# Mutating an antibody Fv against a Cyclophyllidea glutaredoxin domain

The target is a glutaredoxin domain-containing protein from Cyclophyllidea: MDSRSFIEAKIAQRPILLIGKAYDPLSREVAQYLKNLDLNKGHNNIFEELYIDQRQDVSVIDTYIYHKWLTKCRTVPHLFIRGEYIAGGMDLIWLLRKGVLRKLLTNQCIC

The starting Fv, numbered sequentially along each chain: VH: EVQLVESGGGLVQPGGSLRLSCAASGFTVYYRDNNWVRQAPGKGLEWVSYIARFDDKTYYADSVKGRFTISRDNAKNSLYLQMNSLRAEDTAVYYCARAPGSFRLNPGSGTLYYWGQGTLVTVSS VL: DIVMTQSPLSLPVTPGEPASISCRSSQSLVDSDGDNELDWYLQKPGQSPQLLIYLASNRYSGVPDRFSGSGSGTDFTLKISRVEAEDVGVYYCMQSLSDPTFGQGTRLEIK

All structures and binding outcomes here are computed predictions, not measurements.

1. What does VH p.Arg104Leu + VH p.Tyr113Phe + VL p.Leu55Glu do to the starting design? Result: The variant is predicted to be beneficial and becomes the running best. VH Leu104 keeps arginine's contact with target Trp94, adds packing against Met90 and Asp91, and hydrogen-bonds to Asp91 through its backbone. VH Phe113 stays on target Leu70. Where leucine only grazed target Tyr66, VL Glu55 packs and hydrogen-bonds, also forming a salt bridge with target Lys72. Either new set of contacts could explain the gain.

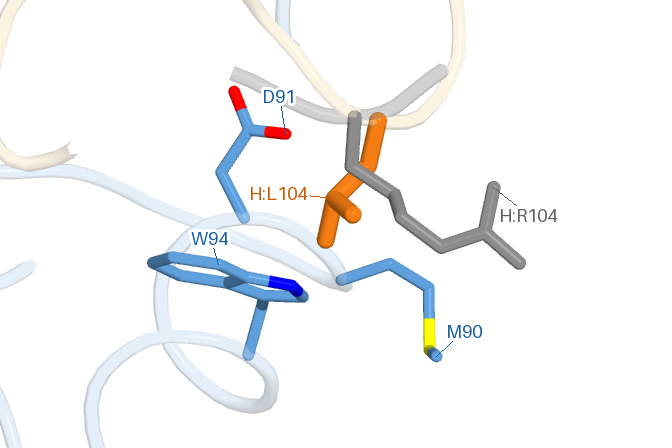
VH p.Arg104Leu beside target Met90, Asp91 and Trp94, with the old side chain gray, the new one orange and the target blue. Each close-up shows one of several predicted models, with close polar atoms joined by dashes; a bond that most other predictions lack is treated as absent in the text.

2. How does VH p.Gly101Pro + VH p.Ser102Gly + VH p.Leu105Glu fare? Result: Predicted to be beneficial, this becomes the running best. In CDR-H3, Pro101 and Glu105 replace residues that made little contact, settling against target Tyr85 and Trp94 respectively, while Phe103 gains target Lys72. Two bonds go: VH Ser102 to target Asp91, and VL Glu55 to target Lys72. Proline restricts a backbone and glycine frees it, so together they may reshape the loop for better packing.

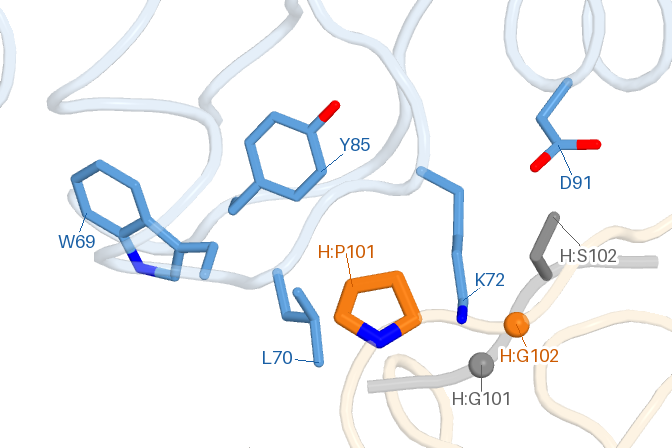
VH p.Gly101Pro + VH p.Ser102Gly near target Lys72, Tyr85 and Asp91.

3. What about VH p.Asp55Glu alone? Result: The mutation is predicted to be neutral and is not kept. Both acids rest against target Trp94, so the extra methylene appears to add nothing.

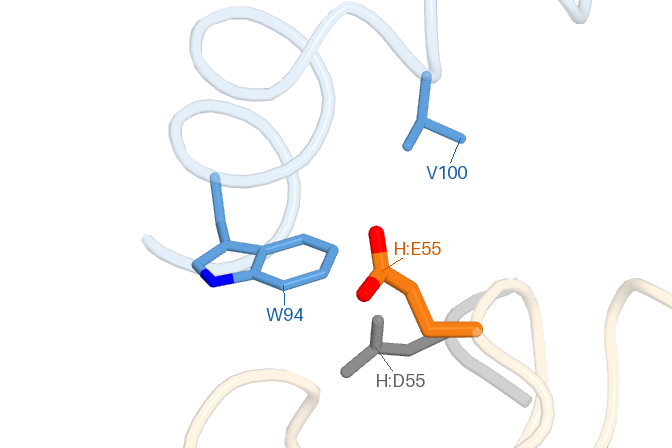
VH p.Asp55Glu with target Trp94 and Val100.

4. What follows from VH p.Arg32Tyr + VH p.Leu104His + VL p.Glu55Met? Result: The combination is predicted to be strongly deleterious. VH Tyr32 loses arginine's packing and hydrogen bond to the backbone of target Tyr85. VH His104 gains a hydrogen bond to target Trp94 but stops packing on Asp91 and Leu95. VL Met55 reaches target Leu70 yet cannot keep glutamate's bond to Tyr66. The blame may be shared.

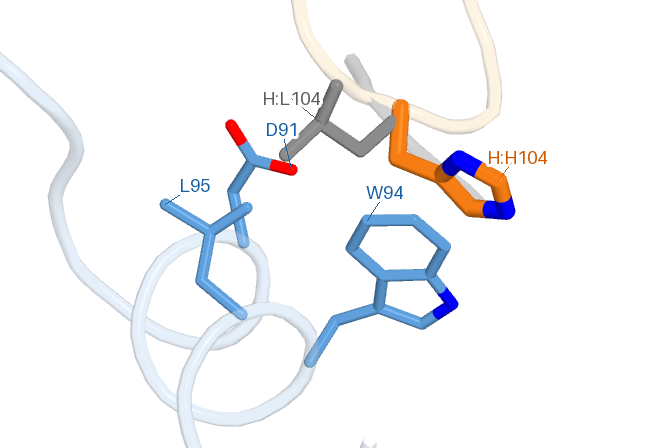
VH p.Leu104His with target Asp91, Trp94 and Leu95.

5. How does VH p.Phe54Met + VH p.Phe103Trp + VH p.Leu104Phe compare? Result: It is predicted to be strongly deleterious. The larger VH Trp103 and Phe104 reach further, adding target Met90 and Lys98 respectively, among others. However, VH Met54 loses target Leu104, and VH Arg53 loses its bond to the target Ile86 backbone. Extra bulk in CDR-H3 may dislodge neighboring CDR-H2.

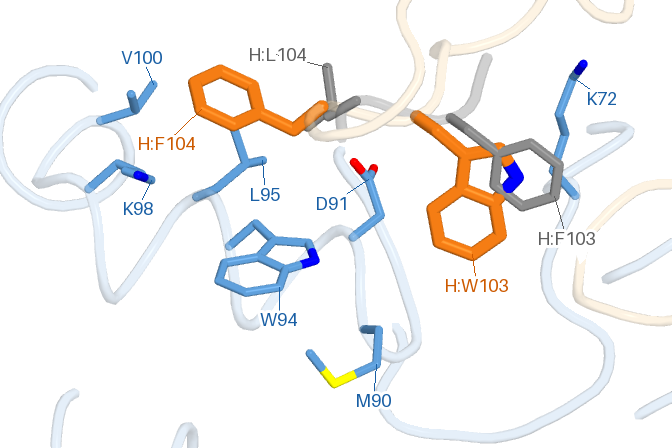
VH p.Leu104Phe + VH p.Phe103Trp among target Lys72, Met90, Asp91, Trp94, Leu95, Lys98 and Val100.

6. What is the effect of VH p.Phe54Tyr + VH p.Gly102Thr + VH p.Glu105Phe? Result: The variant is predicted to be deleterious. VH Tyr54 trades packing on target Ile86 for a hydrogen bond to its backbone, and VH Thr102 makes only glancing contact. VH Phe105 adds target Met90, and VL Glu55 regains its salt bridge. These contacts do not readily explain the decline.

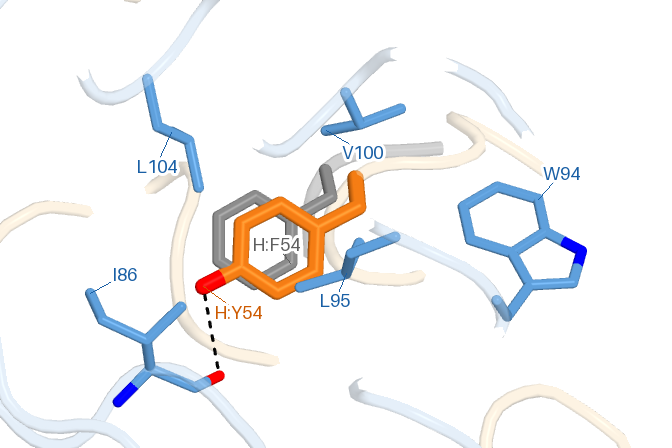
VH p.Phe54Tyr with target Ile86, Leu95, Val100 and Leu104.

7. Where does VH p.Pro101Tyr + VL p.Glu37Trp + VL p.Asn58Ala lead? Result: This set is predicted to be strongly deleterious. VH Tyr101 keeps target Tyr85 and adds Thr71, while VL Ala58 gives up a faint contact with target His67. VL Trp37 replaces a salt bridge to target Lys72 with packing, although VL Glu55 picks up that charge. VH Arg53 again loses its backbone bond, perhaps reflecting a shifted fit.

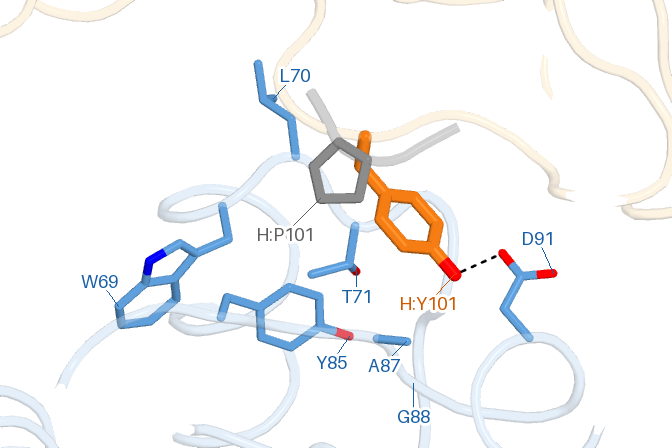
VH p.Pro101Tyr near target Thr71 and Tyr85.

8. What happens with VH p.Tyr31Lys + VH p.Arg32Ile + VH p.Leu104Phe? Result: The variant is predicted to be strongly deleterious, and no reliable complex emerges. In the running best, VH Tyr31 lies against target Glu84 and Ile86 and bonds to Gln108, VH Arg32 holds target Tyr85, and VH Leu104 covers target Trp94 and Leu95. Disturbing both loops at once may be too much.

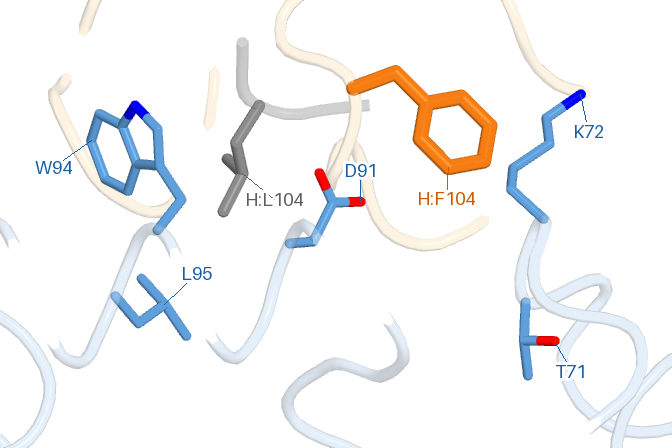
VH p.Leu104Phe, overlaid on the earlier pose, near target Asp91, Trp94 and Leu95.

9. And VH p.Tyr30Arg + VH p.Phe54Ser + VH p.Phe103Ser? Result: These mutations are together predicted to be strongly deleterious, leaving the binding pose uncertain. They remove the aromatic rings that met target Leu104, the Ile86/Leu95/Val100/Leu104 patch and Lys72, respectively. Small or charged replacements probably cover that largely nonpolar surface poorly.

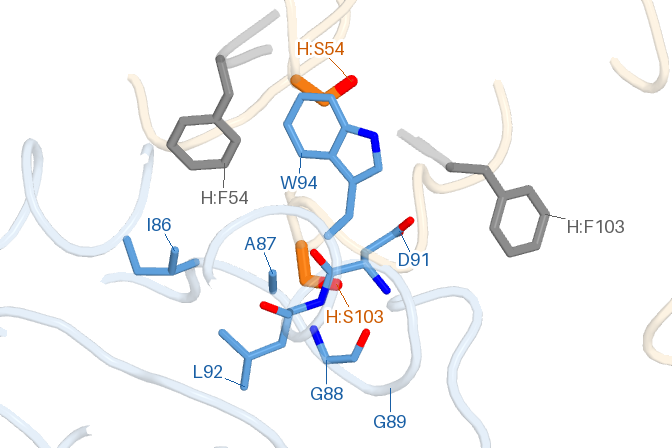
VH p.Phe54Ser + VH p.Phe103Ser, overlaid on the earlier pose, near target Ile86, Asp91 and Trp94.

10. How does VH p.Arg53Tyr + VH p.Gly102Glu + VL p.Asp35Ser perform? Result: It is predicted to be strongly deleterious, with no trustworthy pose. The mutations remove the charges behind two salt bridges, VH Arg53 to target Asp91 and VL Asp35 to target Arg74. They also put an acid where VH Gly102 brushed target Asp91, which may add repulsion.

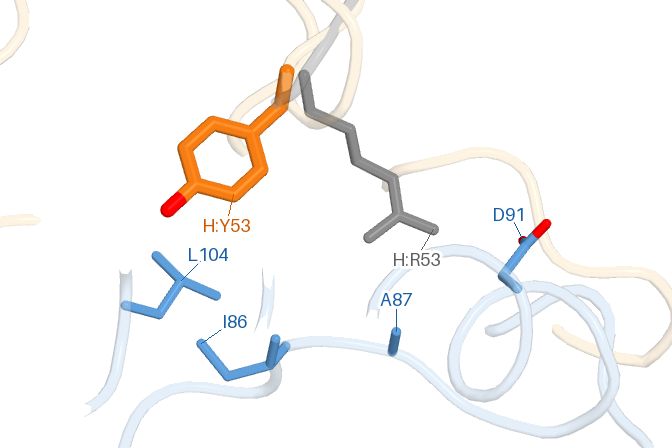
VH p.Arg53Tyr, overlaid on the earlier pose, near target Ile86 and Asp91.

11. What comes of VH p.Tyr31His + VH p.Arg32Lys + VH p.Phe54Trp? Result: The trio is predicted to be strongly deleterious and cannot be placed confidently on the target. Each swap is fairly conservative, but the original residues all touch the target strand from Glu84 to Ile86, where shape may matter as much as chemical class.

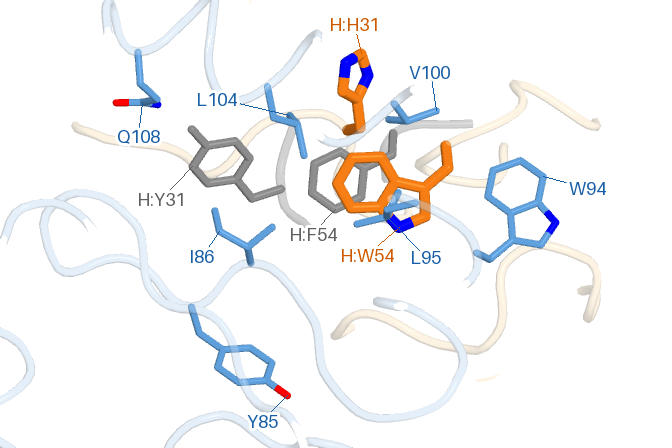
VH p.Phe54Trp + VH p.Tyr31His near target Tyr85, Ile86, Leu95, Val100, Leu104 and Gln108.

12. What does VH p.Phe54Ile + VH p.Phe113Trp + VL p.Tyr54Glu do? Result: This variant is predicted to be deleterious. VH Ile54 retains only target Leu95 from phenylalanine's patch, and VL Glu54 loses tyrosine's hold on target His67 and Leu70. VH Trp113 spreads onto target Lys68 and Trp69. Target Arg74 gains bonds to the CDR-H3 backbone but loses VL Asp35 and sits near the like-charged VH Arg53. The losses apparently outweigh the gains.

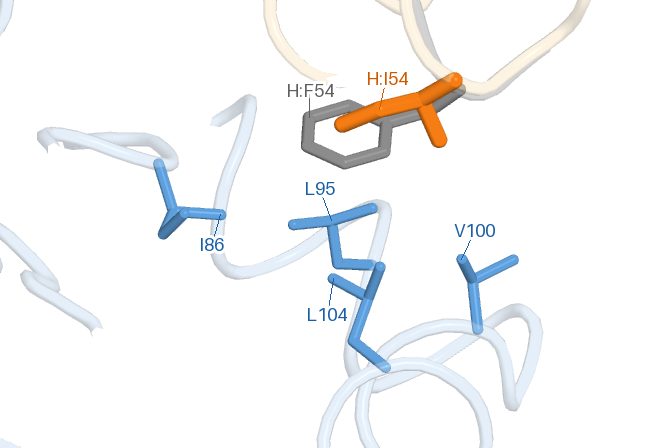
VH p.Phe54Ile with target Ile86, Leu95, Val100 and Leu104.

13. What about VH p.Arg32Lys by itself? Result: The mutation is predicted to be deleterious. Arginine packs against target Tyr85 and bonds to its backbone, whereas lysine scarcely reaches it. Charge is unchanged, which points to arginine's length and flat guanidinium group as the useful features.

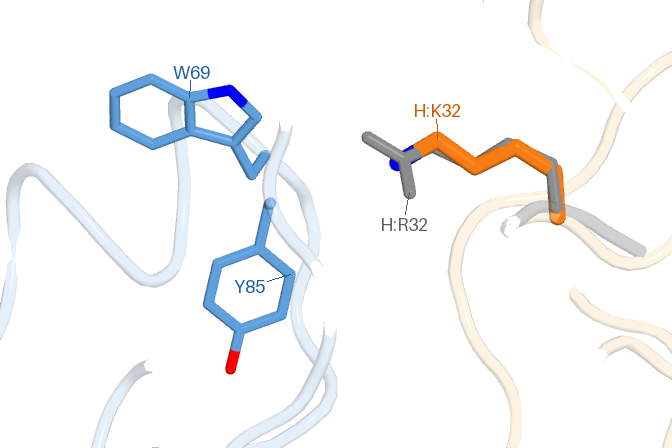
VH p.Arg32Lys with target Trp69 and Tyr85.

14. How does VH p.Arg32Thr + VH p.Phe54Tyr + VH p.Pro101Leu turn out? Result: It is predicted to be strongly deleterious. Neither VH Thr32 nor VH Leu101 keeps its predecessor's packing on target Tyr85. VH Tyr54 bonds to the target Ile86 backbone while VH Arg53 lets go of it. A weakened grip on this strand is a plausible cause.

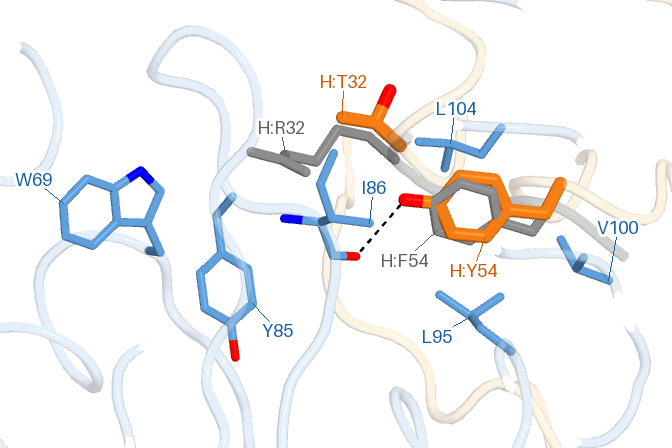
VH p.Phe54Tyr + VH p.Arg32Thr near target Tyr85, Ile86, Leu95, Val100 and Leu104.

15. What is the effect of VH p.Phe113Gln? Result: Predicted to be beneficial, it becomes the running best. Glutamine packs against target Leu70 just as phenylalanine does, so the contacts leave the gain unexplained. A ring is apparently unnecessary here.

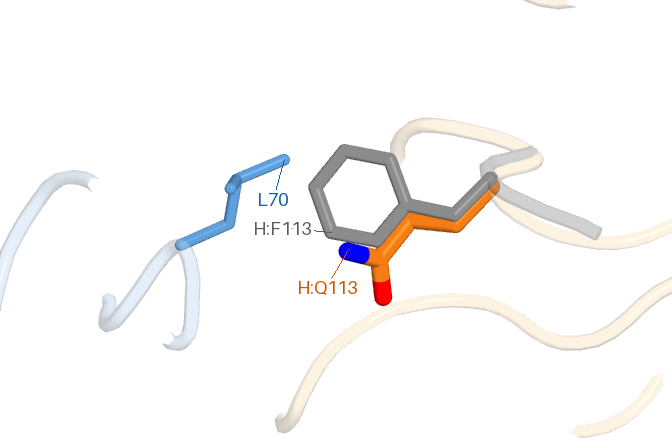
VH p.Phe113Gln beside target Leu70.

16. What happens with VH p.Thr28Lys + VH p.Arg53Ile + VH p.Phe103Lys? Result: The combination is predicted to be strongly deleterious and yields no dependable pose. It removes the VH Thr28 hydroxyl that bonded to target Glu84, along with the VH Arg53 links to target Ile86 and Asp91. A lysine at VH 103 might also repel target Lys72.

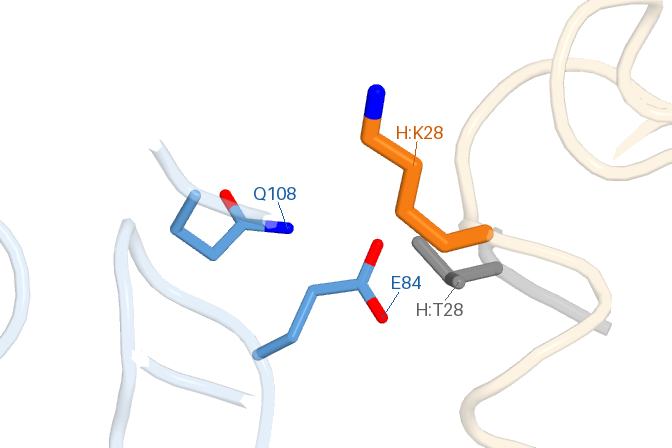
VH p.Thr28Lys, with target Glu84 and Gln108.

The best design overall is variant 15, which also carries the mutations of variants 1 and 2. It is predicted to be a large improvement on the start, with a confidently modelled interface.

Its sequence is: VH: EVQLVESGGGLVQPGGSLRLSCAASGFTVYYRDNNWVRQAPGKGLEWVSYIARFDDKTYYADSVKGRFTISRDNAKNSLYLQMNSLRAEDTAVYYCARAPPGFLENPGSGTLQYWGQGTLVTVSS VL: DIVMTQSPLSLPVTPGEPASISCRSSQSLVDSDGDNELDWYLQKPGQSPQLLIYEASNRYSGVPDRFSGSGSGTDFTLKISRVEAEDVGVYYCMQSLSDPTFGQGTRLEIK

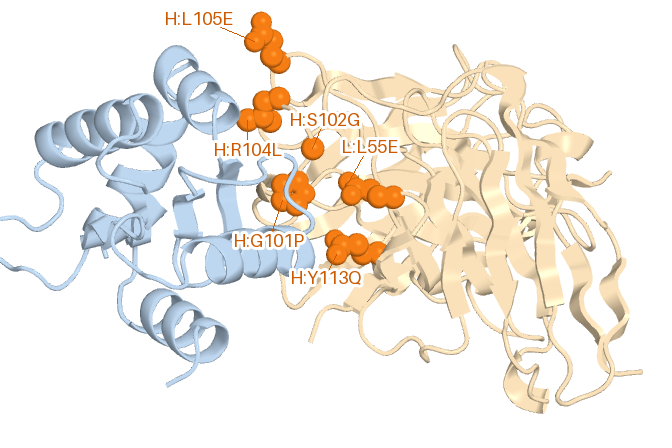
The final complex, with the target pale blue, the Fv pale orange and side chains that differ from the start as orange spheres.

The predictions favor a binder that hydrogen-bonds along the target's Glu84–Ile86 strand, using VH Thr28, Arg32 and Arg53, with VH Tyr31 and Pro101 packed alongside. The adjoining nonpolar surface, target Ile86, Trp94, Leu95, Val100 and Leu104, suits phenylalanine at VH 54 and leucine at VH 104, supported by VH Tyr30. Target Asp91, Lys72 and Arg74 are matched by opposite charges at VH Arg53, VL Glu37 and VL Asp35. Target Tyr66 and His67 take hydrogen bonds from VL Glu55 and Tyr54, and beside target Leu70, glutamine at VH 113 is preferred to phenylalanine.

The predictions disfavor replacing VH Arg32, even with lysine. Variants that alter VH Phe54, put a ring at VH 104 or remove those paired charges also fare worse, though these mutations appear only in combinations, so their individual costs remain uncertain.